Designing a minibinder for an acyl carrier protein

How can a small protein grip a surface that is both greasy and acidic? On this acyl carrier protein from Bacillota, leucine, valine and methionine side chains lie among aspartates and glutamates, along a helical stretch and a neighboring loop. A binder has to cover the nonpolar groups without stranding charges away from water.

The target sequence is: MVFEKVAQAIAQYKEMDTAAITLQTSFEELGLDSLDMVELIMTLEDSVGVQVEMEEQLRTVGEVVSLIEAAQK

The starting binder, 83 residues long, is: SAEYLYGLSPAELRAEKKRLIRMAQKLIGFVLANSPDHPEAVKKAEELDAVVQKLKASGSDNGDIPLQAKVLRLMKELADLVP

This is the structural model for those sequences.
Amino acid sequence: MVFEKVAQAIAQYKEMDTAAITLQTSFEELGLDSLDMVELIMTLEDSVGVQVEMEEQLRTVGEVVSLIEAAQK
Amino acid sequence: SAEYLYGLSPAELRAEKKRLIRMAQKLIGFVLANSPDHPEAVKKAEELDAVVQKLKASGSDNGDIPLQAKVLRLMKELADLVP
């Protein structure tokens, strides 16, 4: 599941429990800046085997999940 | 800090070069899409892009540590200019 991979990547990056992460969790709440988001996206690209573009602001975990799922075709 | 680059093997430096170019290109695209009316951020993104082009053109098998270090510095400066 893409959500589980996204939650695991965030949890590892912020050293937090994956149980605290939902689709509605915002990156602002997590204190992630634009460079953090680039690193997160690259980690997910490698984990899932896709390439994505960050042309719009990604505010929530759900938006990242949607971006990755769209790239899977 | 860029100091870790001096401890990398030639193979690791080649991989790091690709990673830094990929990161920088994503950050540039994100900043230009989300902060197009921020002249200092746009200028910094253009400066970063110019260094990225030099790094891509270098052809060095050892990854050009000074250029990689400059990419790292400029990415941090760019990220600090935007929310």

All structures and binding effects described here come from computation, not measurement. The binder meets the target mainly through its second helix. Each candidate is made from the parent, the best design so far, and compared with it. Edited positions always belong to the binder.

What does F30Y do? In the second helix, F30 rests against the target's S34 and M54. With tyrosine there, the modelled interaction gets stronger, and this candidate becomes the parent. The ring keeps both contacts and reaches the target's L58, whose backbone accepts a hydrogen bond. The added hydroxyl probably helps anchor the ring, while the binder's L27 and M75 also gain contact with the target's L35.

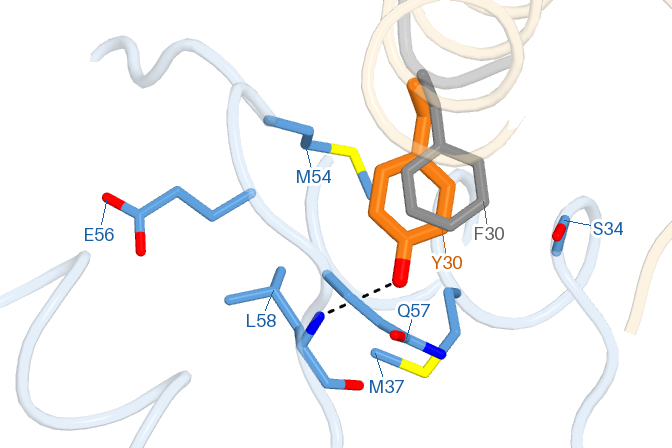
F30Y near the target's S34, M54 and L58, with the old side chain gray, the new one orange and target residues blue. Each close-up shows one of several predicted models, with close polar atoms joined by dashes; a bond that most other predictions lack is treated as absent in the text.

How does K26M compare? K26 lies across the target's V38, M42 and M54, forms a salt bridge with E45 and hydrogen-bonds to the V52 backbone. Predicted binding is essentially unchanged, so the parent stays. Methionine gives up the polar links but touches V38, I41 and M54, and the binder's R22 shifts toward the target's V52 and E53. A long, flexible nonpolar chain, with that rearrangement, apparently makes up for the charge.

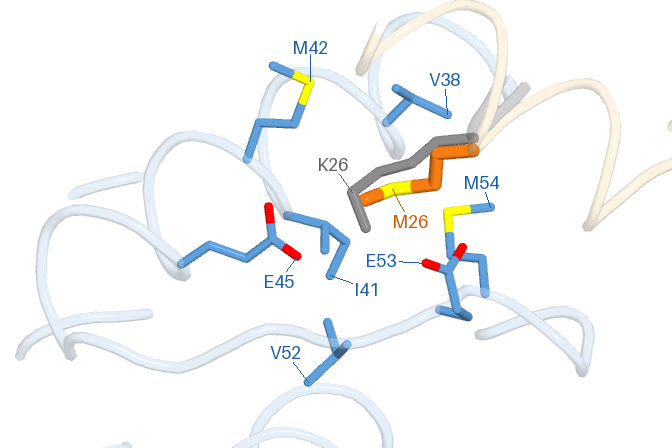
K26M with the target's V38, I41, E45 and M54.

What about K26N? This edit shortens the lysine that spans the target's V38, M42, E45 and loop. The modelled interaction gets much weaker. Asparagine touches only V38, and probably offers neither the reach for the polar partners nor the carbon surface of methionine.

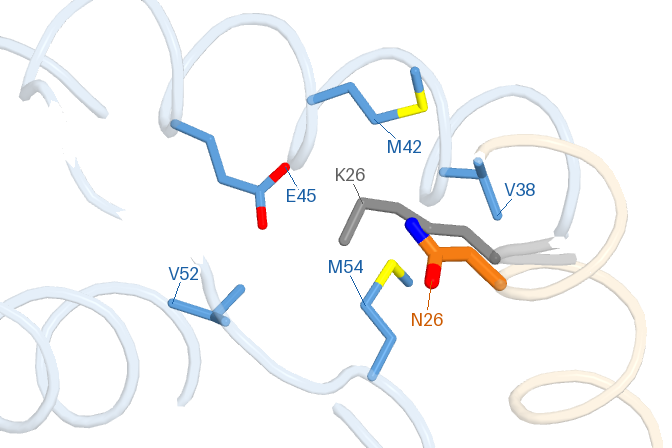
K26N with the target's V38, M42, E45 and V52.

What happens with K76M? K76, in the fourth helix, only grazes the target's L35. The edit is predicted to diminish binding. Methionine is no more engaged, and the binder's L27 loses contact with L35. Removing a positive charge near an acidic target may matter, but the contacts give no clear explanation.

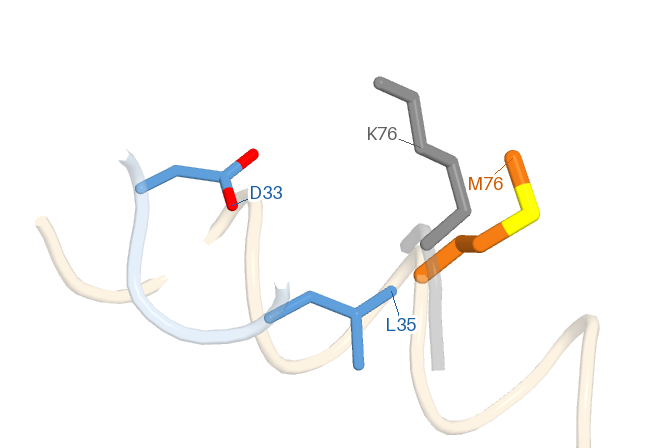
K76M with the target's D33 and L35.

How does Y30F+Q68M fare? Y30 touches the target's S34, M54 and L58 and hydrogen-bonds to the L58 backbone, while Q68 in the fourth helix has no steady partner. The candidate is less likely to bind, by the model. F30 adds contact with M37 and a backbone hydrogen bond to M54 but loses the bond to L58, and M68 stays out of contact. This fits the earlier gain from tyrosine, although Q68M may contribute.

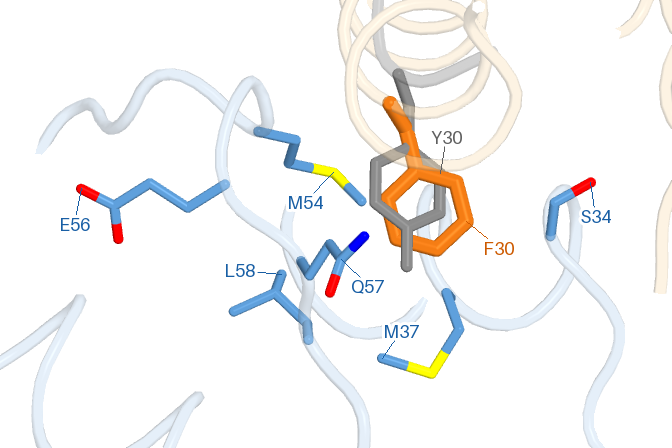
Y30F with the target's S34, M37, M54 and L58.

What comes of N34Y? The binder's N34, late in the second helix, touches the target's Q57 and hydrogen-bonds to its backbone. The modelled interaction holds about level, and the parent is kept. Tyrosine still touches Q57 but hydrogen-bonds to the target's S34 instead, seemingly an even trade.

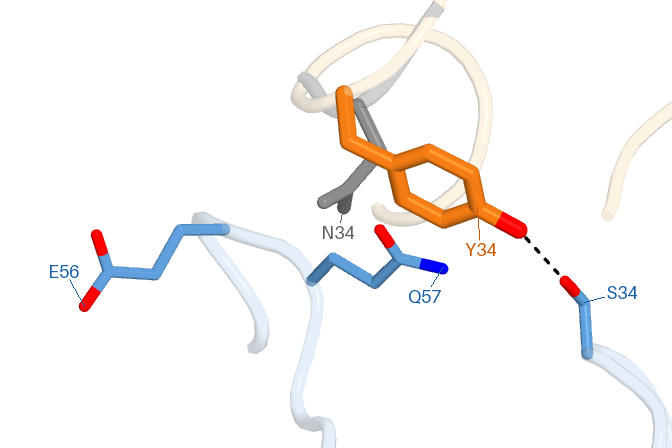
N34Y with the target's S34, E56 and Q57.

What does L27K+V82Y bring? L27 sits against the target's S34, L35 and V38, and V82, in a loop at the binder's end, brushes S34. The pair is predicted to destabilize the complex severely. The model cannot place this binder with confidence, so no new contacts can be read. A charge on a nonpolar patch is a plausible cause, but the edits are not tested separately.

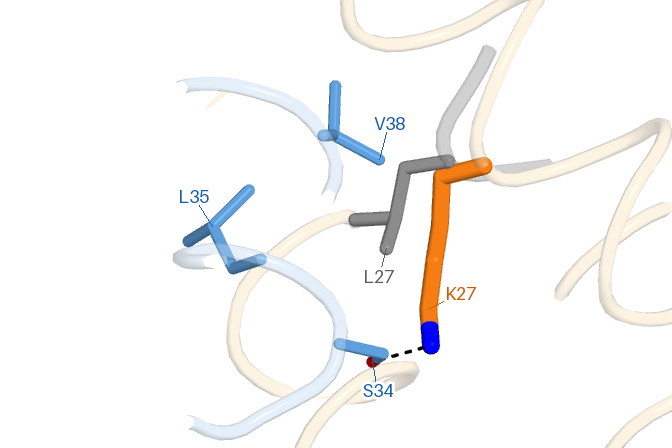
L27K with the target's S34, L35 and V38.

What is the effect of R22A? R22 forms salt bridges with the target's E45 and D46, leans on M42 and hydrogen-bonds to its backbone. The modelled interaction gets weaker. Alanine scarcely reaches M42, and a new salt bridge from the binder's K76 to the target's D33 does not appear to repay the loss.

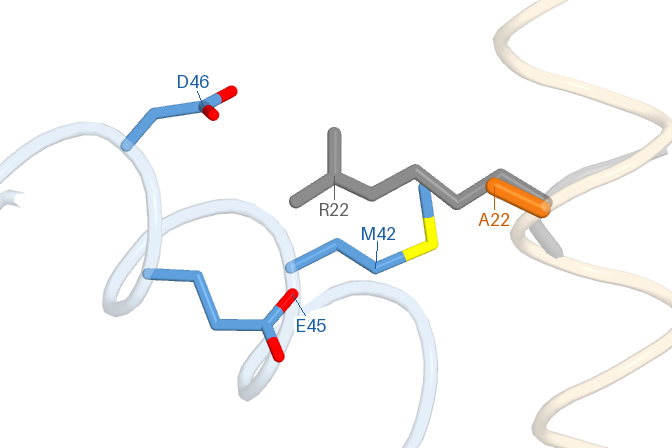
R22A with the target's M42, E45 and D46.

How does L27N turn out? Here the leucine covering the target's S34, L35 and V38 is changed alone. Predicted binding drops sharply. Asparagine retains only V38. It is close to leucine in size, so its polar amide is the likely mismatch with this patch.

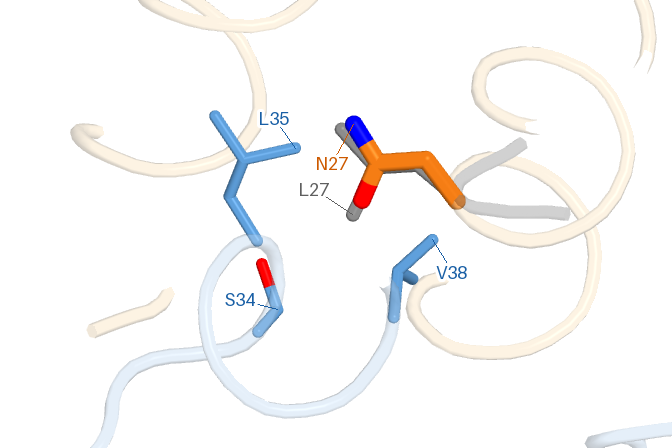
L27N with the target's S34, L35 and V38.

What follows from K26R? The edit keeps the charge with which K26 meets the target's E45, beyond its contacts with V38, M42, M54 and the V52 backbone. By the model, this candidate is far less likely to bind. Arginine keeps V38 and the salt bridge but loses the rest. Its broad, flat tip probably fits poorly where slender lysine and methionine are accommodated.

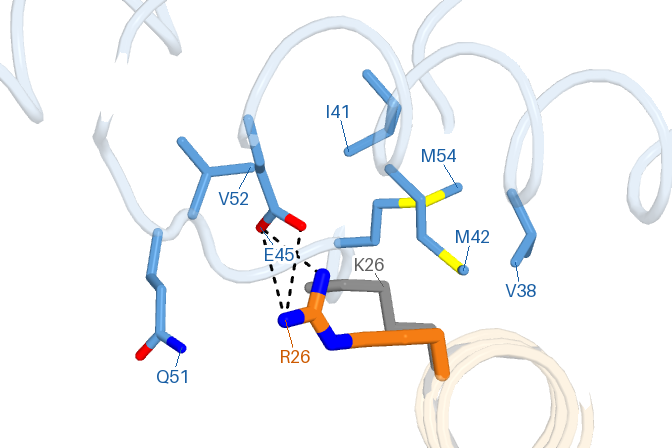
K26R with the target's V38, M42, E45 and V52.

And L27I? This swaps the leucine on the target's S34, L35 and V38 for its isomer. The edit is predicted to destabilize the complex. Isoleucine holds L35 and V38 but misses S34, and the binder's N34 loses contact with the target's Q57. Branching next to the backbone may be the wrong shape here.

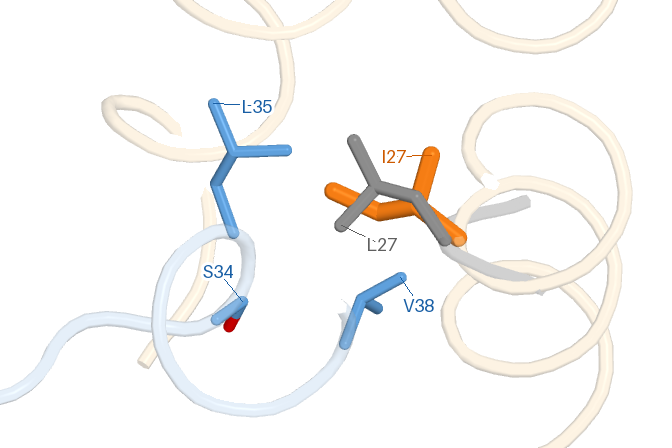
L27I with the target's S34, L35 and V38.

Where does M23D lead? M23 spreads over the target's L35, V38, E39 and M42. The modelled interaction becomes far weaker, and no reliable bound arrangement emerges. Aspartate probably does double harm, removing nonpolar cover and setting a negative charge beside E39.

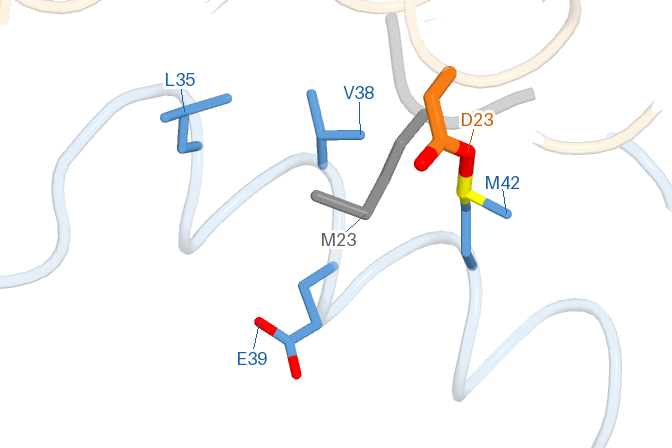
M23D with the target's L35, V38, E39 and M42.

What do two aromatic rings do in L27F+G29F? L27 contacts the target's S34, L35 and V38, while G29 hardly meets M54. Together the edits are predicted to boost binding, and both pass into the new parent. F27 keeps all three of leucine's partners, and F29 lies along the target's E53, M54 and E55. Filling the space beside glycine may extend the interface, though neither edit can be credited alone.

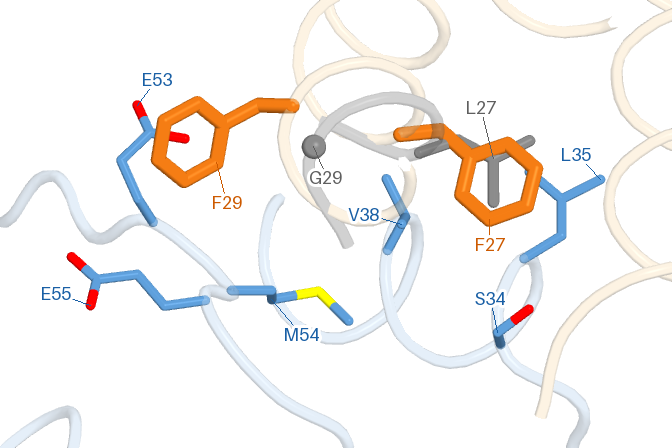
L27F+G29F with the target's S34, L35, V38, E53, M54 and E55.

How does A33Q behave? A33, late in the second helix, sits against the target's E55. Predicted binding stays about the same, so the edit is not carried forward. Glutamine makes only a glancing contact with E55, suggesting that its extra length finds little to do.

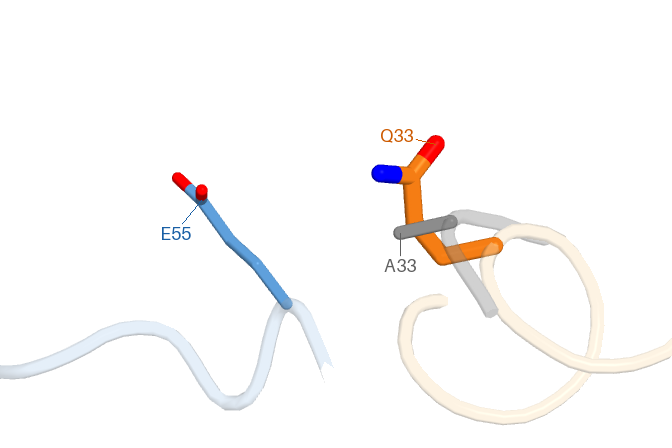
A33Q with the target's E55.

What about S35F? The binder's S35 lies in the loop after the second helix and has no steady target contact. The candidate is more likely to bind, by the model, and becomes the parent. F35 makes no steady contact either, so any benefit seems indirect. The binder's M23 regains the target's V38, K26 reaches I41, and N34 hydrogen-bonds to the M54 backbone, while Y30 and A33 lose contacts with E56 and E55. The helix may settle differently, but the cause is unclear.

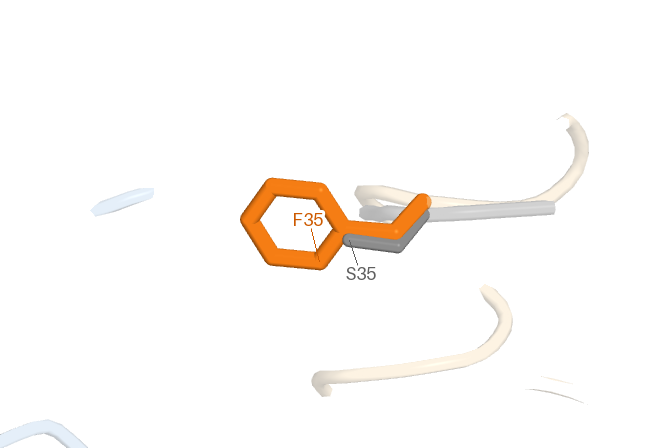
S35F, with no target residue close enough to be drawn.

What results from R19L+R22I? R19 pairs with the target's E39, and R22 engages M42, E45 and D46. The modelled interaction weakens. L19 just brushes M42 and I22 rests on it, with the salt bridges of both positions gone. As with R22A, the acidic rim seems to favor arginine, though each edit's share is unknown.

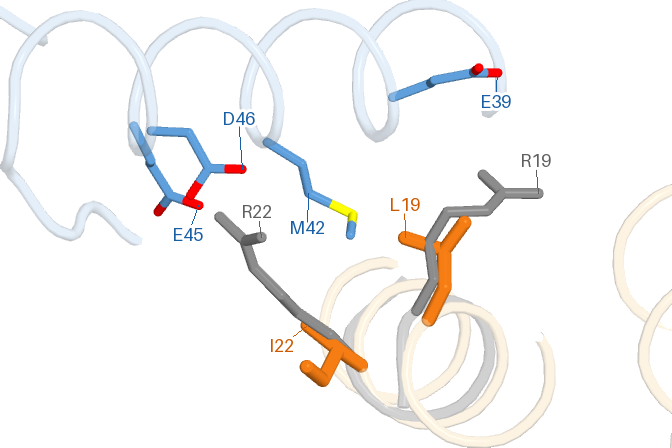
R19L+R22I with the target's E39, M42, E45 and D46.

What does F29Y do? F29 covers the target's E53, M54 and E55. The predicted stability of the complex hardly moves, and the parent keeps phenylalanine. Tyrosine stays on both glutamates but loses M54, and its hydroxyl gains no hydrogen bond, which may be why it adds nothing.

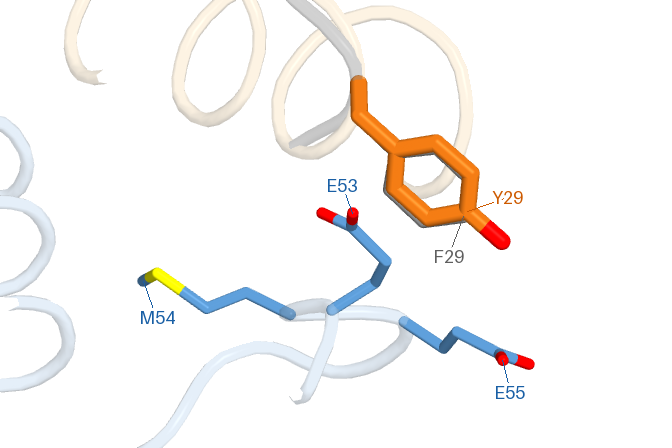
F29Y with the target's E53, M54 and E55.

How does K26I+N34S compare? K26 now touches the target's V38, I41 and M42, pairs with E45 and E53, and bonds to the V52 backbone. N34 touches E56 and bonds to the backbones of M54 and Q57. The edits are predicted to diminish binding. I26 keeps only V38 and M42, while the new serine bonds to the backbones of E55 and E56. Isoleucine's shorter reach is a plausible cause, but serine may share the blame.

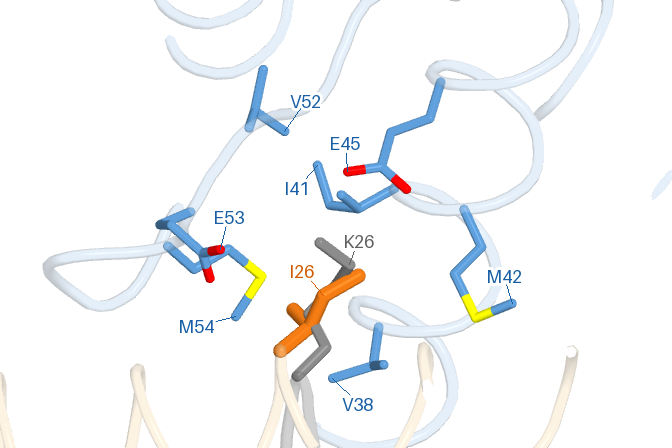
K26I with the target's V38, I41, M42, E45 and E53.

What happens with K26E? This reverses the charge of the lysine that pairs with the target's E45 and E53 and crosses V38, I41 and M42. The edit is predicted to destabilize the complex greatly. Glutamate keeps V38 and finds a hydrogen bond to the M54 backbone, but both salt bridges vanish, and the nearby acids probably repel it.

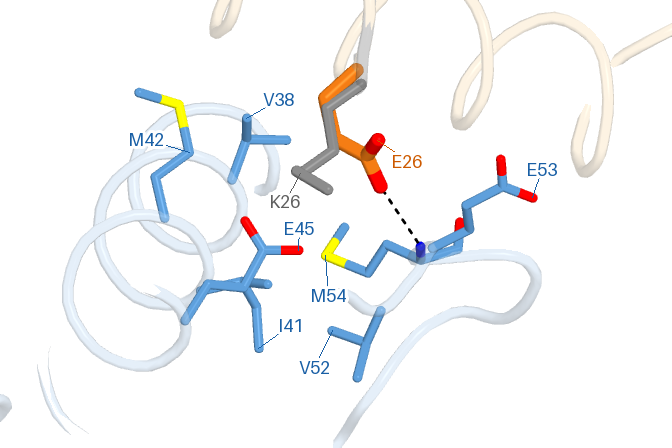
K26E with the target's V38, E45, E53 and M54.

The best design overall carries L27F+G29F+F30Y+S35F. It is predicted to bind far more strongly than the start, and its interface is modelled with confidence.

Its sequence is: SAEYLYGLSPAELRAEKKRLIRMAQKFIFYVLANFPDHPEAVKKAEELDAVVQKLKASGSDNGDIPLQAKVLRLMKELADLVP

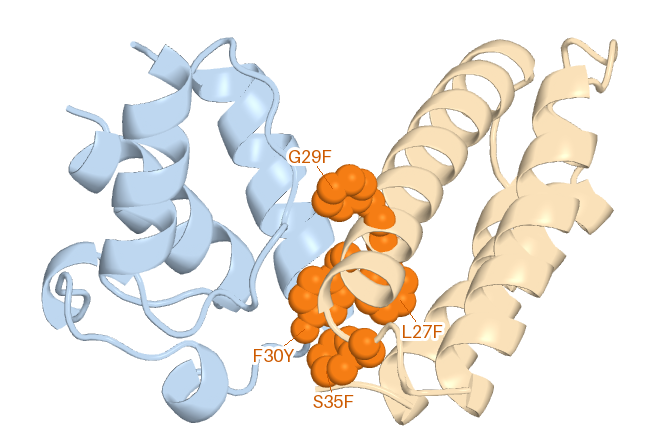
The final complex, with the target pale blue, the binder pale orange and side chains that differ from the start as orange spheres.

What does this target want from a binder? The predictions favor a helix with a nonpolar center and positive charges at its rim. Binder M23 and leucine or phenylalanine at 27 cover the target's L35 and V38, supported by M75 and A79 on L35. An aromatic ring at 29 lies along the target's loop. Tyrosine is favored at 30, against the target's S34 and M54, although its hydrogen bond to L58 is absent from the final model. Phenylalanine at binder position 35 appears to help indirectly.

Binder position 26 favors a long, slender chain, either lysine, which also reaches the target's E45 and E53, or methionine. Binder R19 and R22 meet the target's E39, E45 and D46, while positions 33 and 34 tolerate the single edits tried. The predictions argue against acids at 23 or 26, short or broad-tipped side chains at 26, polar residues or isoleucine at 27, and giving up R22 or K76 for nonpolar residues.